User: The target is a histidine kinase from Bacillota, possibly just one domain of it: MDSIKLTLPTKPEYVSLARLTIASVANNMGFSIGDVEDLKVAVSEACTNALNHSKNTDTTYDLTYVVENNKLVFTVTDRGIGFEPETVAKPDLNGQQLGGFGLFIIKSLMDRVEIVSERGSGTSITMIKNLSTTHEI

The starting binder is a nanobody: QVQLVESGGALVQPGGSLRLSCAASGFTSPILLARWYRQAPGKEREWVAGMLLYRGSTSYEDSVKGRFTISRDDARNTVYLQMNSLKPEDTAVYYCNVISEGKYWGQGTQVTVSS

Predicted starting complex, target first:
Amino acid sequence: MDSIKLTLPTKPEYVSLARLTIASVANNMGFSIGDVEDLKVAVSEACTNALNHSKNTDTTYDLTYVVENNKLVFTVTDRGIGFEPETVAKPDLNGQQLGGFGLFIIKSLMDRVEIVSERGSGTSITMIKNLSTTHEI
Amino acid sequence: QVQLVESGGALVQPGGSLRLSCAASGFTSPILLARWYRQAPGKEREWVAGMLLYRGSTSYEDSVKGRFTISRDDARNTVYLQMNSLKPEDTAVYYCNVISEGKYWGQGTQVTVSS
């Protein structure tokens, strides 16, 4: 079980490092091109969530990529403003819930999503993607 | 009733161009991510291009980069795939896929590139 950890500055220009890392890890695991693209979208949305919800004193956020036998588990953790999970609404065309769009996309692309967040304590988003059916037997 | 309808597939000669359309109707939530897949005879369905609609970012599979362009018309709730410099290996059924309140697929449109 391999684990890769990144600590990134809370600046948009560093999200590409998270994307490049997940693409490399997922390609080595044998994910399809389409699944690698979905993973890149998911990690980018999670990193953007961390950026949008950071406090002035938060200069970094953390990523962990864990390679398991037939799945990739990755977590984006910030120490930002947090939220109460019960208050997250469906996406709105008027853009009132911009953070909700990213989480909705993540949930739609990943096999499992766990969100731990509390107001004042930050957010941790754990995402799980299983390898295709050739590995599930 | 949520529907995705692809159109624009045709028979064309190598080097030709086609524009595929994916018209969405019946959605009560915004379309957030649109993708094009294709399935050639005897092969598995494979990803071709994607667009994250609320950000406008696009991505492409390497063999179509520079030849294919994904775009949108929000007023018509339609996503397009402009395909230029078509090759015989682009022959496939092309499928539209969208993420909104769920994940949805169209029925596909046939593209044939042949002399």
């Amino acid at each position: 079980m391999d684990s890769i950890k990144l600590t990134l500055p809370t600046k948009p220009e560093y999200v590409s490092l998270a994307r490049l890392t997940i693409a490399s890890v997922a390609n080595n695991m044998g994910f399809s091109i389409g699944d690698v693209e979905d993973l890149k979208v998911a990690v980018s949305e999670a990193c953007t969530n961390a950026l949008n919800h950071s406090k002035n004193t938060d200069t970094t956020y953390d990523l962990t990529y864990v390679v398991e036998n037939n799945k990739l588990v990755f977590t984006v953790t910030d120490r930002g403003i947090g939220f109460e999970p019960e208050t997250v609404a469906k996406p709105d065309l008027n853009g009132q819930q911009l953070g909700g769009f990213g989480l909705f996309i993540i949930k739609s692309l990943m096999d499992r999503v766990e969100i731990v967040s509390e107001r004042g304590s930050g957010t941790s988003i754990t995402m799980i993607k299983n390898l295709s059916t050739t590995h599930e037997i | 009733q949520v529907q995705l309808v692809e159109s624009g597939g045709a028979l064309v000669q190598p080097g030709g161009s086609l524009r595929l359309s994916c018209a969405a109707s019946g959605f009560t939530s915004p379309i957030l991510l649109a993708r094009w897949y294709r399935q050639a005879p005897g092969k598995e369905r494979e990803w071709v291009a994607g667009m994250l609609l609320y950000r406008g970012s696009t991505s492409y599979e390497d063999s179509v980069k520079g030849r294919f362009t994904i775009s949108r018309d929000d007023a018509r709730n339609t996503v397009y795939l402009q395909m230029n410099s078509l090759k015989p290996e682009d022959t496939a059924v092309y499928y539209c896929n969208v993420i909104s309140e769920g994940k949805y697929w169209g029925q596909g449109t046939q593209v044939t590139v042949s002399s």

Where do they meet?

Advisor: The site is mostly helical. The target offers a hydrophobic patch of F101, F104, I105 and L109, the acidic residues E37, D38 and E45, and a loop around L93. The nanobody's CDR loops cover these, while its framework W47 and E61 rest against target I33. Numbering is sequential along each chain, not by an antibody scheme. All structures and effects on binding here are computed, not measured.

User: Binder S59 hydrogen-bonds to target E37, and S100 grazes target F104. What about S to T at position 59 with S to E at position 100?

Advisor: Predicted binding is reduced, so the start remains the parent sequence. T59 hardly reaches E37, and E100 finds no steady partner. The lost hydrogen bond may matter, but either change could be responsible.

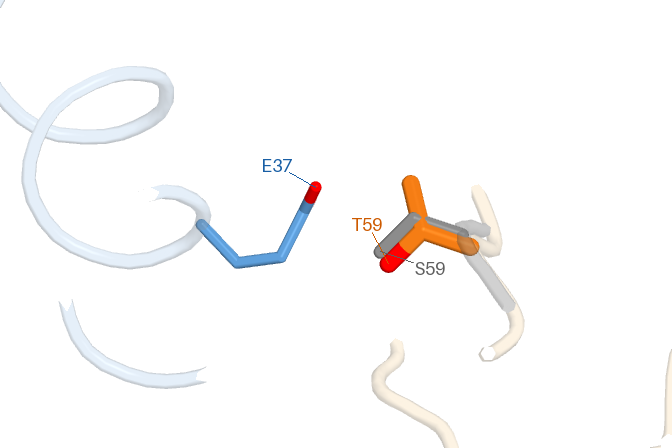
S to T at position 59 near target E37, with the old side chain gray, the new one orange and target residues blue. Here and below, any dashes link polar atoms that lie close in one sampled model; the text goes by what most predictions agree on, which may be fewer bonds.

User: In CDR2, R55 forms a salt bridge with target E45. How does R to D at position 55 fare?

Advisor: It is a poorer predicted binder, with no reliable placement on the target. Aspartate probably puts a repelling charge where E45 had a positive partner.

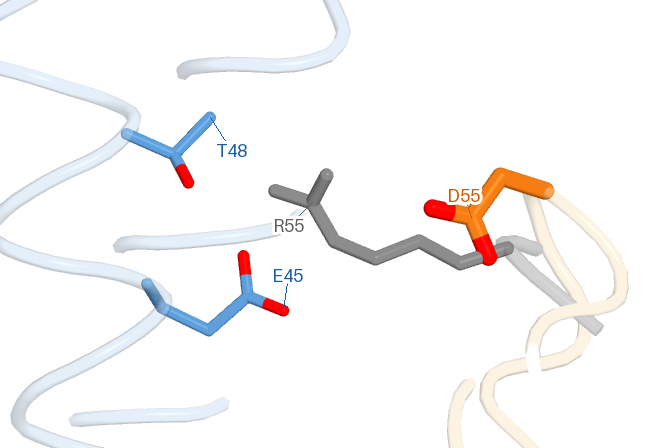
R to D at position 55, with target E45 and T48.

User: And R to N at position 55, replacing that same bridge partner with a neutral residue?

Advisor: This also ranks lower, and its pose is uncertain. Avoiding repulsion seems insufficient: E45 likely favors arginine's reach and positive charge.

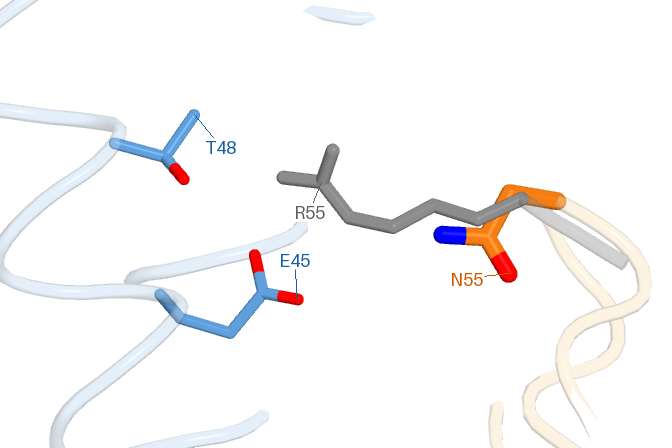
R to N at position 55, beside target E45 and T48.

User: Binder L33 packs against target L109, and L52 against target I105. What follows from L to V at position 33 plus L to N at position 52?

Advisor: Predicted binding is sharply reduced, and no dependable pose emerges. Valine is shorter and asparagine polar, so either could weaken coverage of the hydrophobic patch.

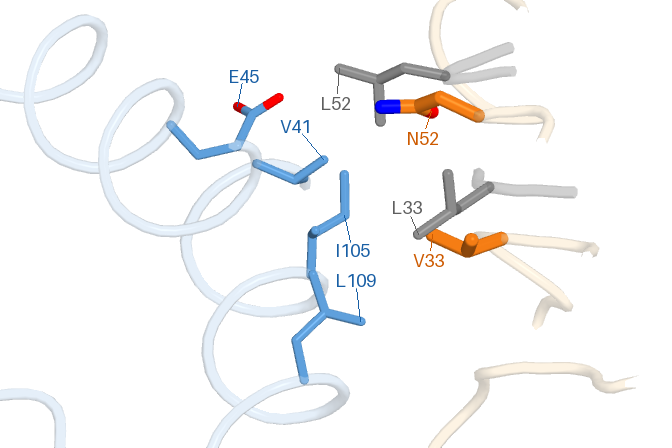
L to V at position 33 and L to N at position 52, with target V41, E45, I105 and L109.

User: What about L to W at position 52 alone, at that contact with target I105?

Advisor: The variant ranks far lower and cannot be placed with confidence. Tryptophan is hydrophobic but much bulkier, which suggests this spot has room for something about leucine's size.

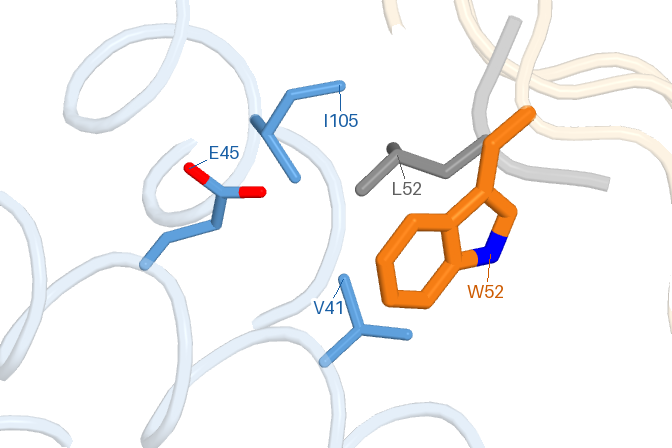
L to W at position 52, near target V41, E45 and I105.

User: In CDR1, P30 lies against target L93. What does P to R at position 30 do?

Advisor: It is a much better predicted binder and becomes the parent sequence. R30 packs against target F101 and hydrogen-bonds to the backbone of L93 and G95, while its own backbone bonds to N94. Binder T28 gains a backbone bond to N94, S29 meets L93, and L52 meets V41. Replacing rigid proline may let CDR1 settle against the target loop and reach F101.

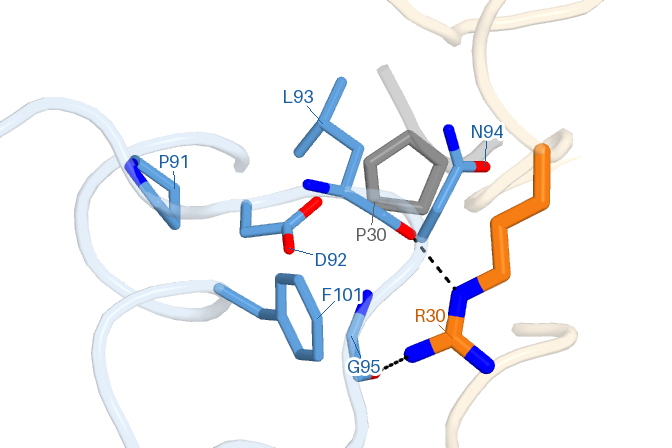
P to R at position 30, with target P91, D92, L93, N94, G95 and F101.

User: CDR3's S100 now brushes target L93 and F104. How about S to N at position 100?

Advisor: This change is expected to reduce affinity. N100 makes the same faint contacts, but neighboring I99 loses its packing on target L109. A larger side chain may shift CDR3.

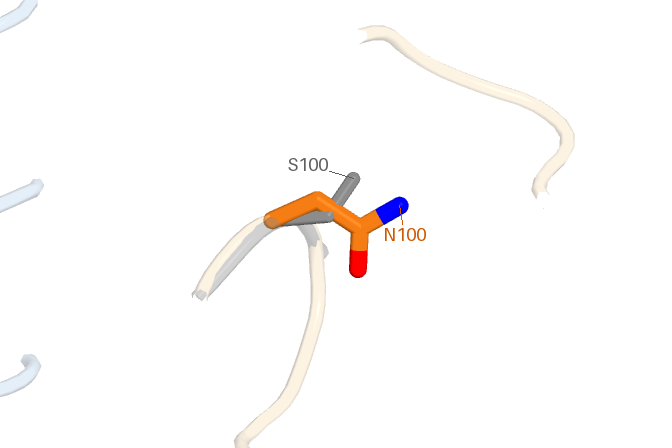
S to N at position 100, with no target residue close enough to draw.

User: Binder L32 sits on target F101, F104 and I105, while S100 only skims L93 and F104. What about L to I at position 32 with S to V at position 100?

Advisor: Together they rank far lower. Both positions keep their partners, but R30 loses its bond to L93 and its packing on F101. Branching close to the backbone might disturb the loops, though the pair does not show which change matters.

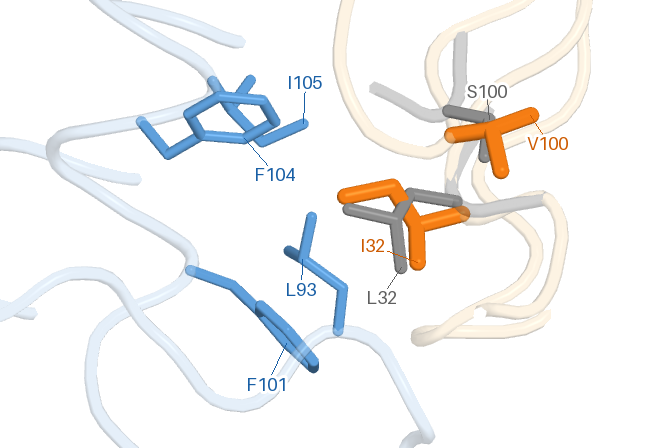
L to I at position 32 and S to V at position 100, with target L93, F101, F104 and I105.

User: Binder R35 makes a salt bridge with target D38. What happens with R to K at position 35?

Advisor: Predicted binding is improved, and K35 is carried forward. The salt bridge persists. Lysine's smaller charged tip may fit more easily, but the contacts do not explain the gain.

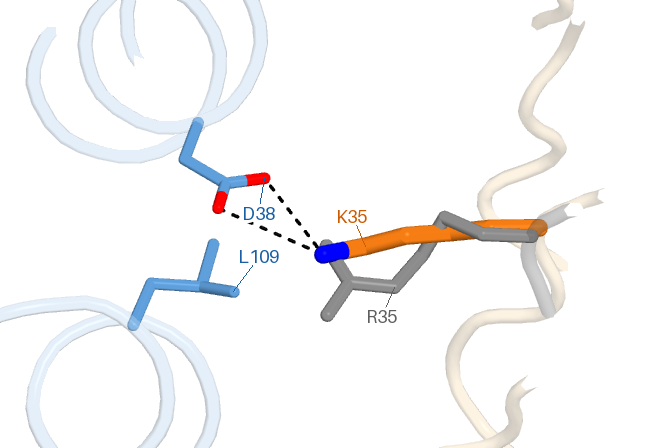
R to K at position 35, near target D38 and L109.

User: Binder S57 has no steady target contact, and binder E101 leans on target L93. What about S to T at position 57 and E to D at position 101?

Advisor: Predicted binding is essentially unchanged, so the parent sequence stays. T57 remains out of contact, D101 just grazes F104, and T28 loses its bond to N94. Those lost contacts appear dispensable.

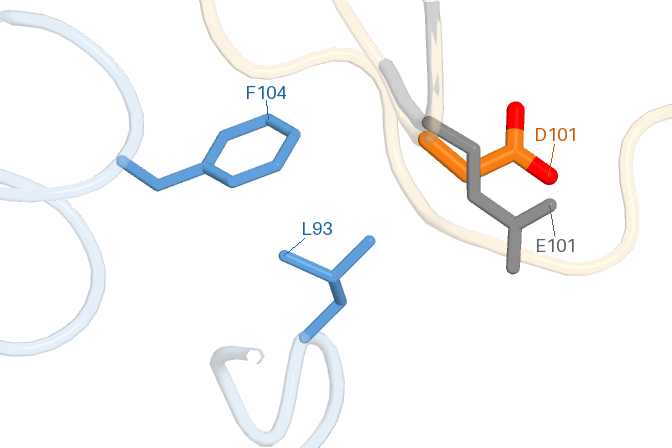
E to D at position 101, with target L93 and F104.

User: With L33 against target L109 and S57 free, how does L to M at position 33 with S to T at position 57 compare?

Advisor: The pair is expected to enhance affinity, and both changes enter the parent sequence. M33 keeps the L109 contact, binder I99 gains packing on I105, and T57 still has no steady partner. Flexible methionine may suit the hydrophobic patch, although no variant isolates its contribution.

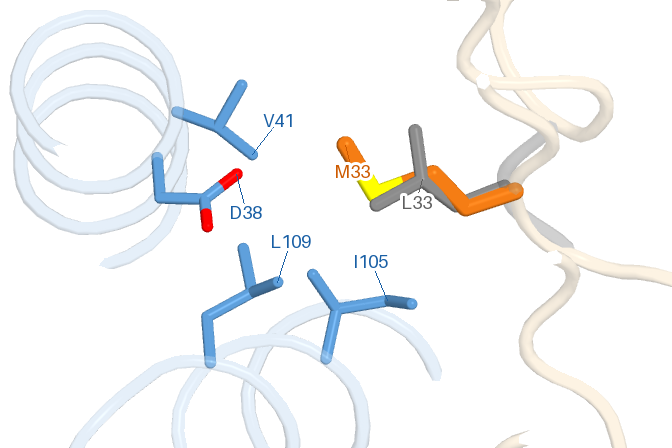
L to M at position 33, with target D38, V41, I105 and L109.

User: CDR2's Y54 hydrogen-bonds to target E45 and packs against E45, F101 and I105. What about Y to E at position 54?

Advisor: That makes a much poorer predicted binder. E54 keeps only the F101 contact, and CDR1's hydrogen bonds to the target loop rearrange. Losing the ring while placing a negative charge near E45 probably accounts for the drop.

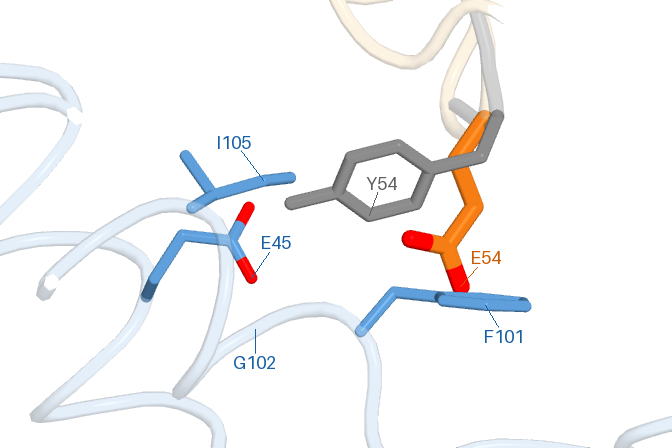
Y to E at position 54, with target E45, F101, G102 and I105.

User: Binder E101 only lightly touches target L93 and F104 in this parent sequence. And E to R at position 101?

Advisor: It ranks about the same and is not kept. R101 hydrogen-bonds to target N94 and S59 bonds to E37, but T28 and R30 lose their bonds to N94, and R30 bonds differently to L93. These may be even trades, with no clear charge preference here.

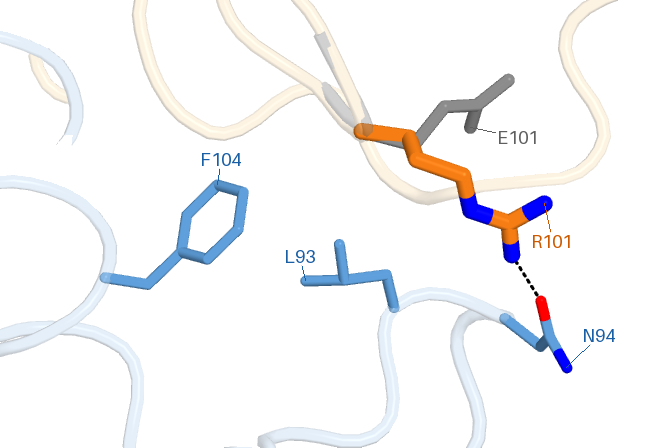
E to R at position 101, near target L93, N94 and F104.

User: Binder S29 rests on target L93, and Y54 spans E45, F101 and I105. What about S to L at position 29 with Y to N at position 54?

Advisor: Predicted binding is greatly reduced. L29 packs against L93 and N94, but N54 scarcely reaches E45 and I105, and CDR1 loses several hydrogen bonds. The missing ring is a plausible cause, though L29 may contribute.

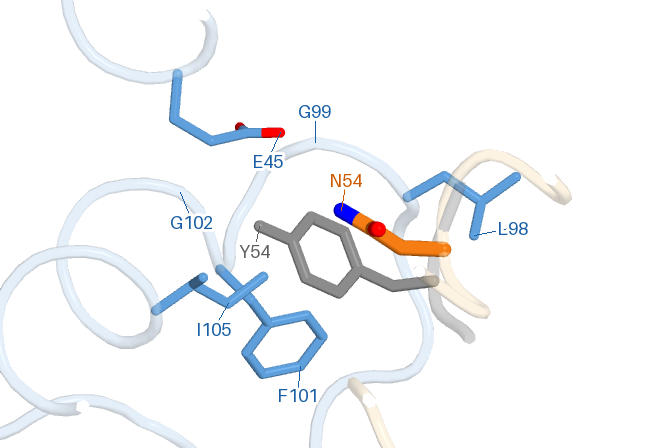
Y to N at position 54, with target E45, L98, G99, F101, G102 and I105.

User: What does L to I at position 32 do alone, where leucine covers target F101, F104 and I105?

Advisor: Predicted binding holds steady, and leucine stays. I32 keeps F104 and I105 and trades F101 for L93, while M33 gains I105 and Y54 gains L98. This hints that V100 hurt the earlier pair, although the parent sequence has changed since.

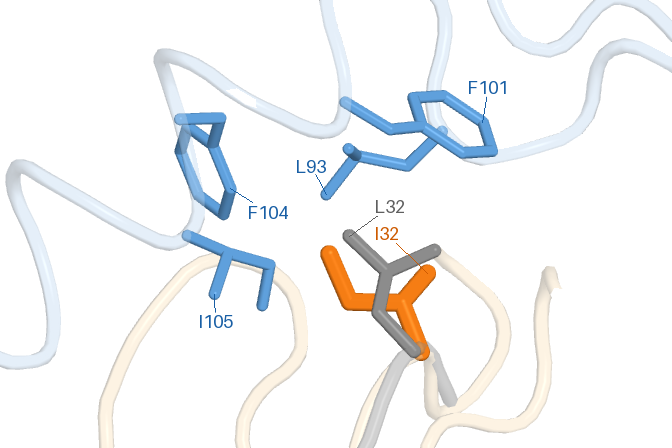
L to I at position 32, with target L93, F101, F104 and I105.

User: Binder R30 hydrogen-bonds to target L93, N94 and G95 and packs against F101. How does R to I at position 30 fare?

Advisor: It ranks about level with the parent sequence, which keeps arginine. I30 packs against L93 and F101 without those hydrogen bonds, and T28 loses its bond to N94. Both residues reach F101, so that contact, or simply leaving proline behind, may matter more than the polar network.

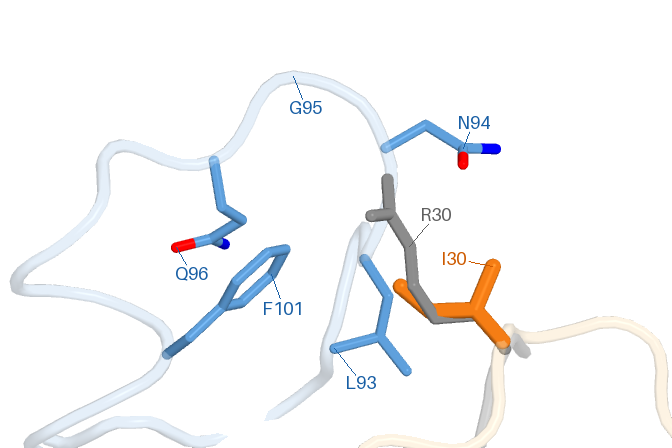
R to I at position 30, with target L93, N94, G95, Q96 and F101.

User: Binder R55 packs and pairs with target E45, while CDR3's K103 lies against target S108 and bonds to its backbone. What about R to Y at position 55 and K to Q at position 103?

Advisor: The variant is a far poorer predicted binder. Y55 packs against E45 and hydrogen-bonds to it, but cannot form a salt bridge, and Q103 nearly loses S108. That fits the earlier losses at position 55, though either change could contribute.

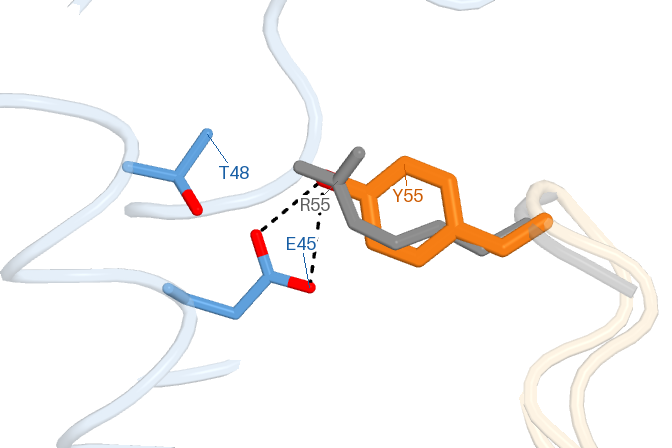
R to Y at position 55, beside target E45 and T48.

User: And Y to W at position 54, where tyrosine bonds to target E45 and covers F101 and I105?

Advisor: Predicted binding is about unchanged, so tyrosine stays. W54 lacks the hydrogen bond but packs against E45, L98, F101, G102 and I105. A broad aromatic face seems to matter more than the hydroxyl.

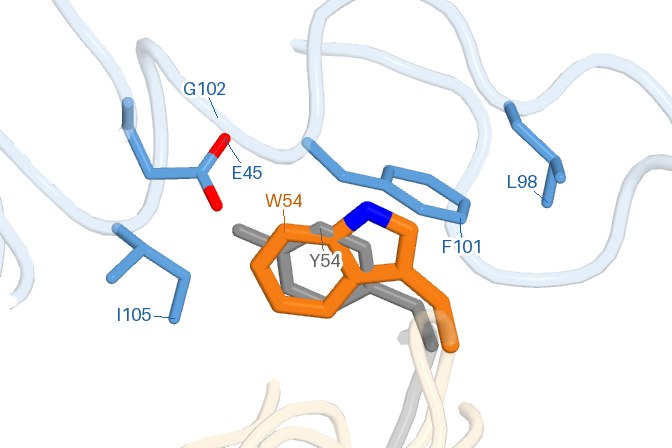
Y to W at position 54, with target E45, L98, F101, G102 and I105.

User: Which design is best overall?

Advisor: It carries R30, M33, K35 and T57, ranks far higher than the start, and has a confidently predicted interface: QVQLVESGGALVQPGGSLRLSCAASGFTSRILMAKWYRQAPGKEREWVAGMLLYRGTTSYEDSVKGRFTISRDDARNTVYLQMNSLKPEDTAVYYCNVISEGKYWGQGTQVTVSS

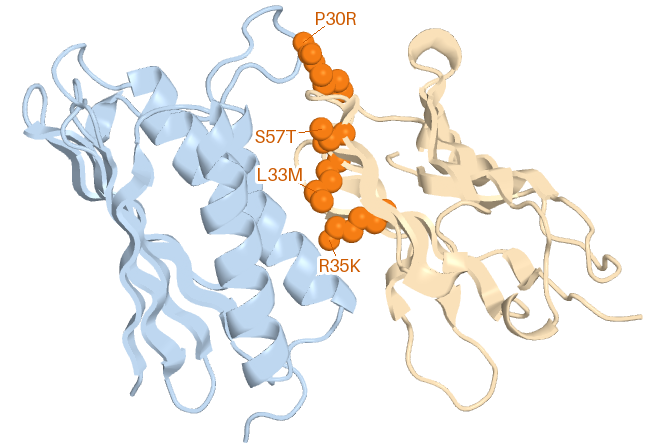
The final complex, with the target pale blue, the binder pale orange and side chains that differ from the start as orange spheres.

User: What does this target want from a binder?

Advisor: The predictions favor hydrophobic coverage of target F101, F104, I105 and L109, flanked by positive charges. On the binder, that means leucine or isoleucine at 32, leucine at 52 and a large aromatic at 54, supported by M33 and I99. Lysine at 35 pairs with target D38, and arginine at 55 with target E45. At binder position 30, arginine or isoleucine reaches the target loop and F101.

They disfavor proline at 30, tryptophan at 52, acidic or small polar residues at 54 and 55, and probably anything larger than serine at 100. Binder position 101 appears tolerant, and a new hydrogen bond alone does not ensure better predicted binding.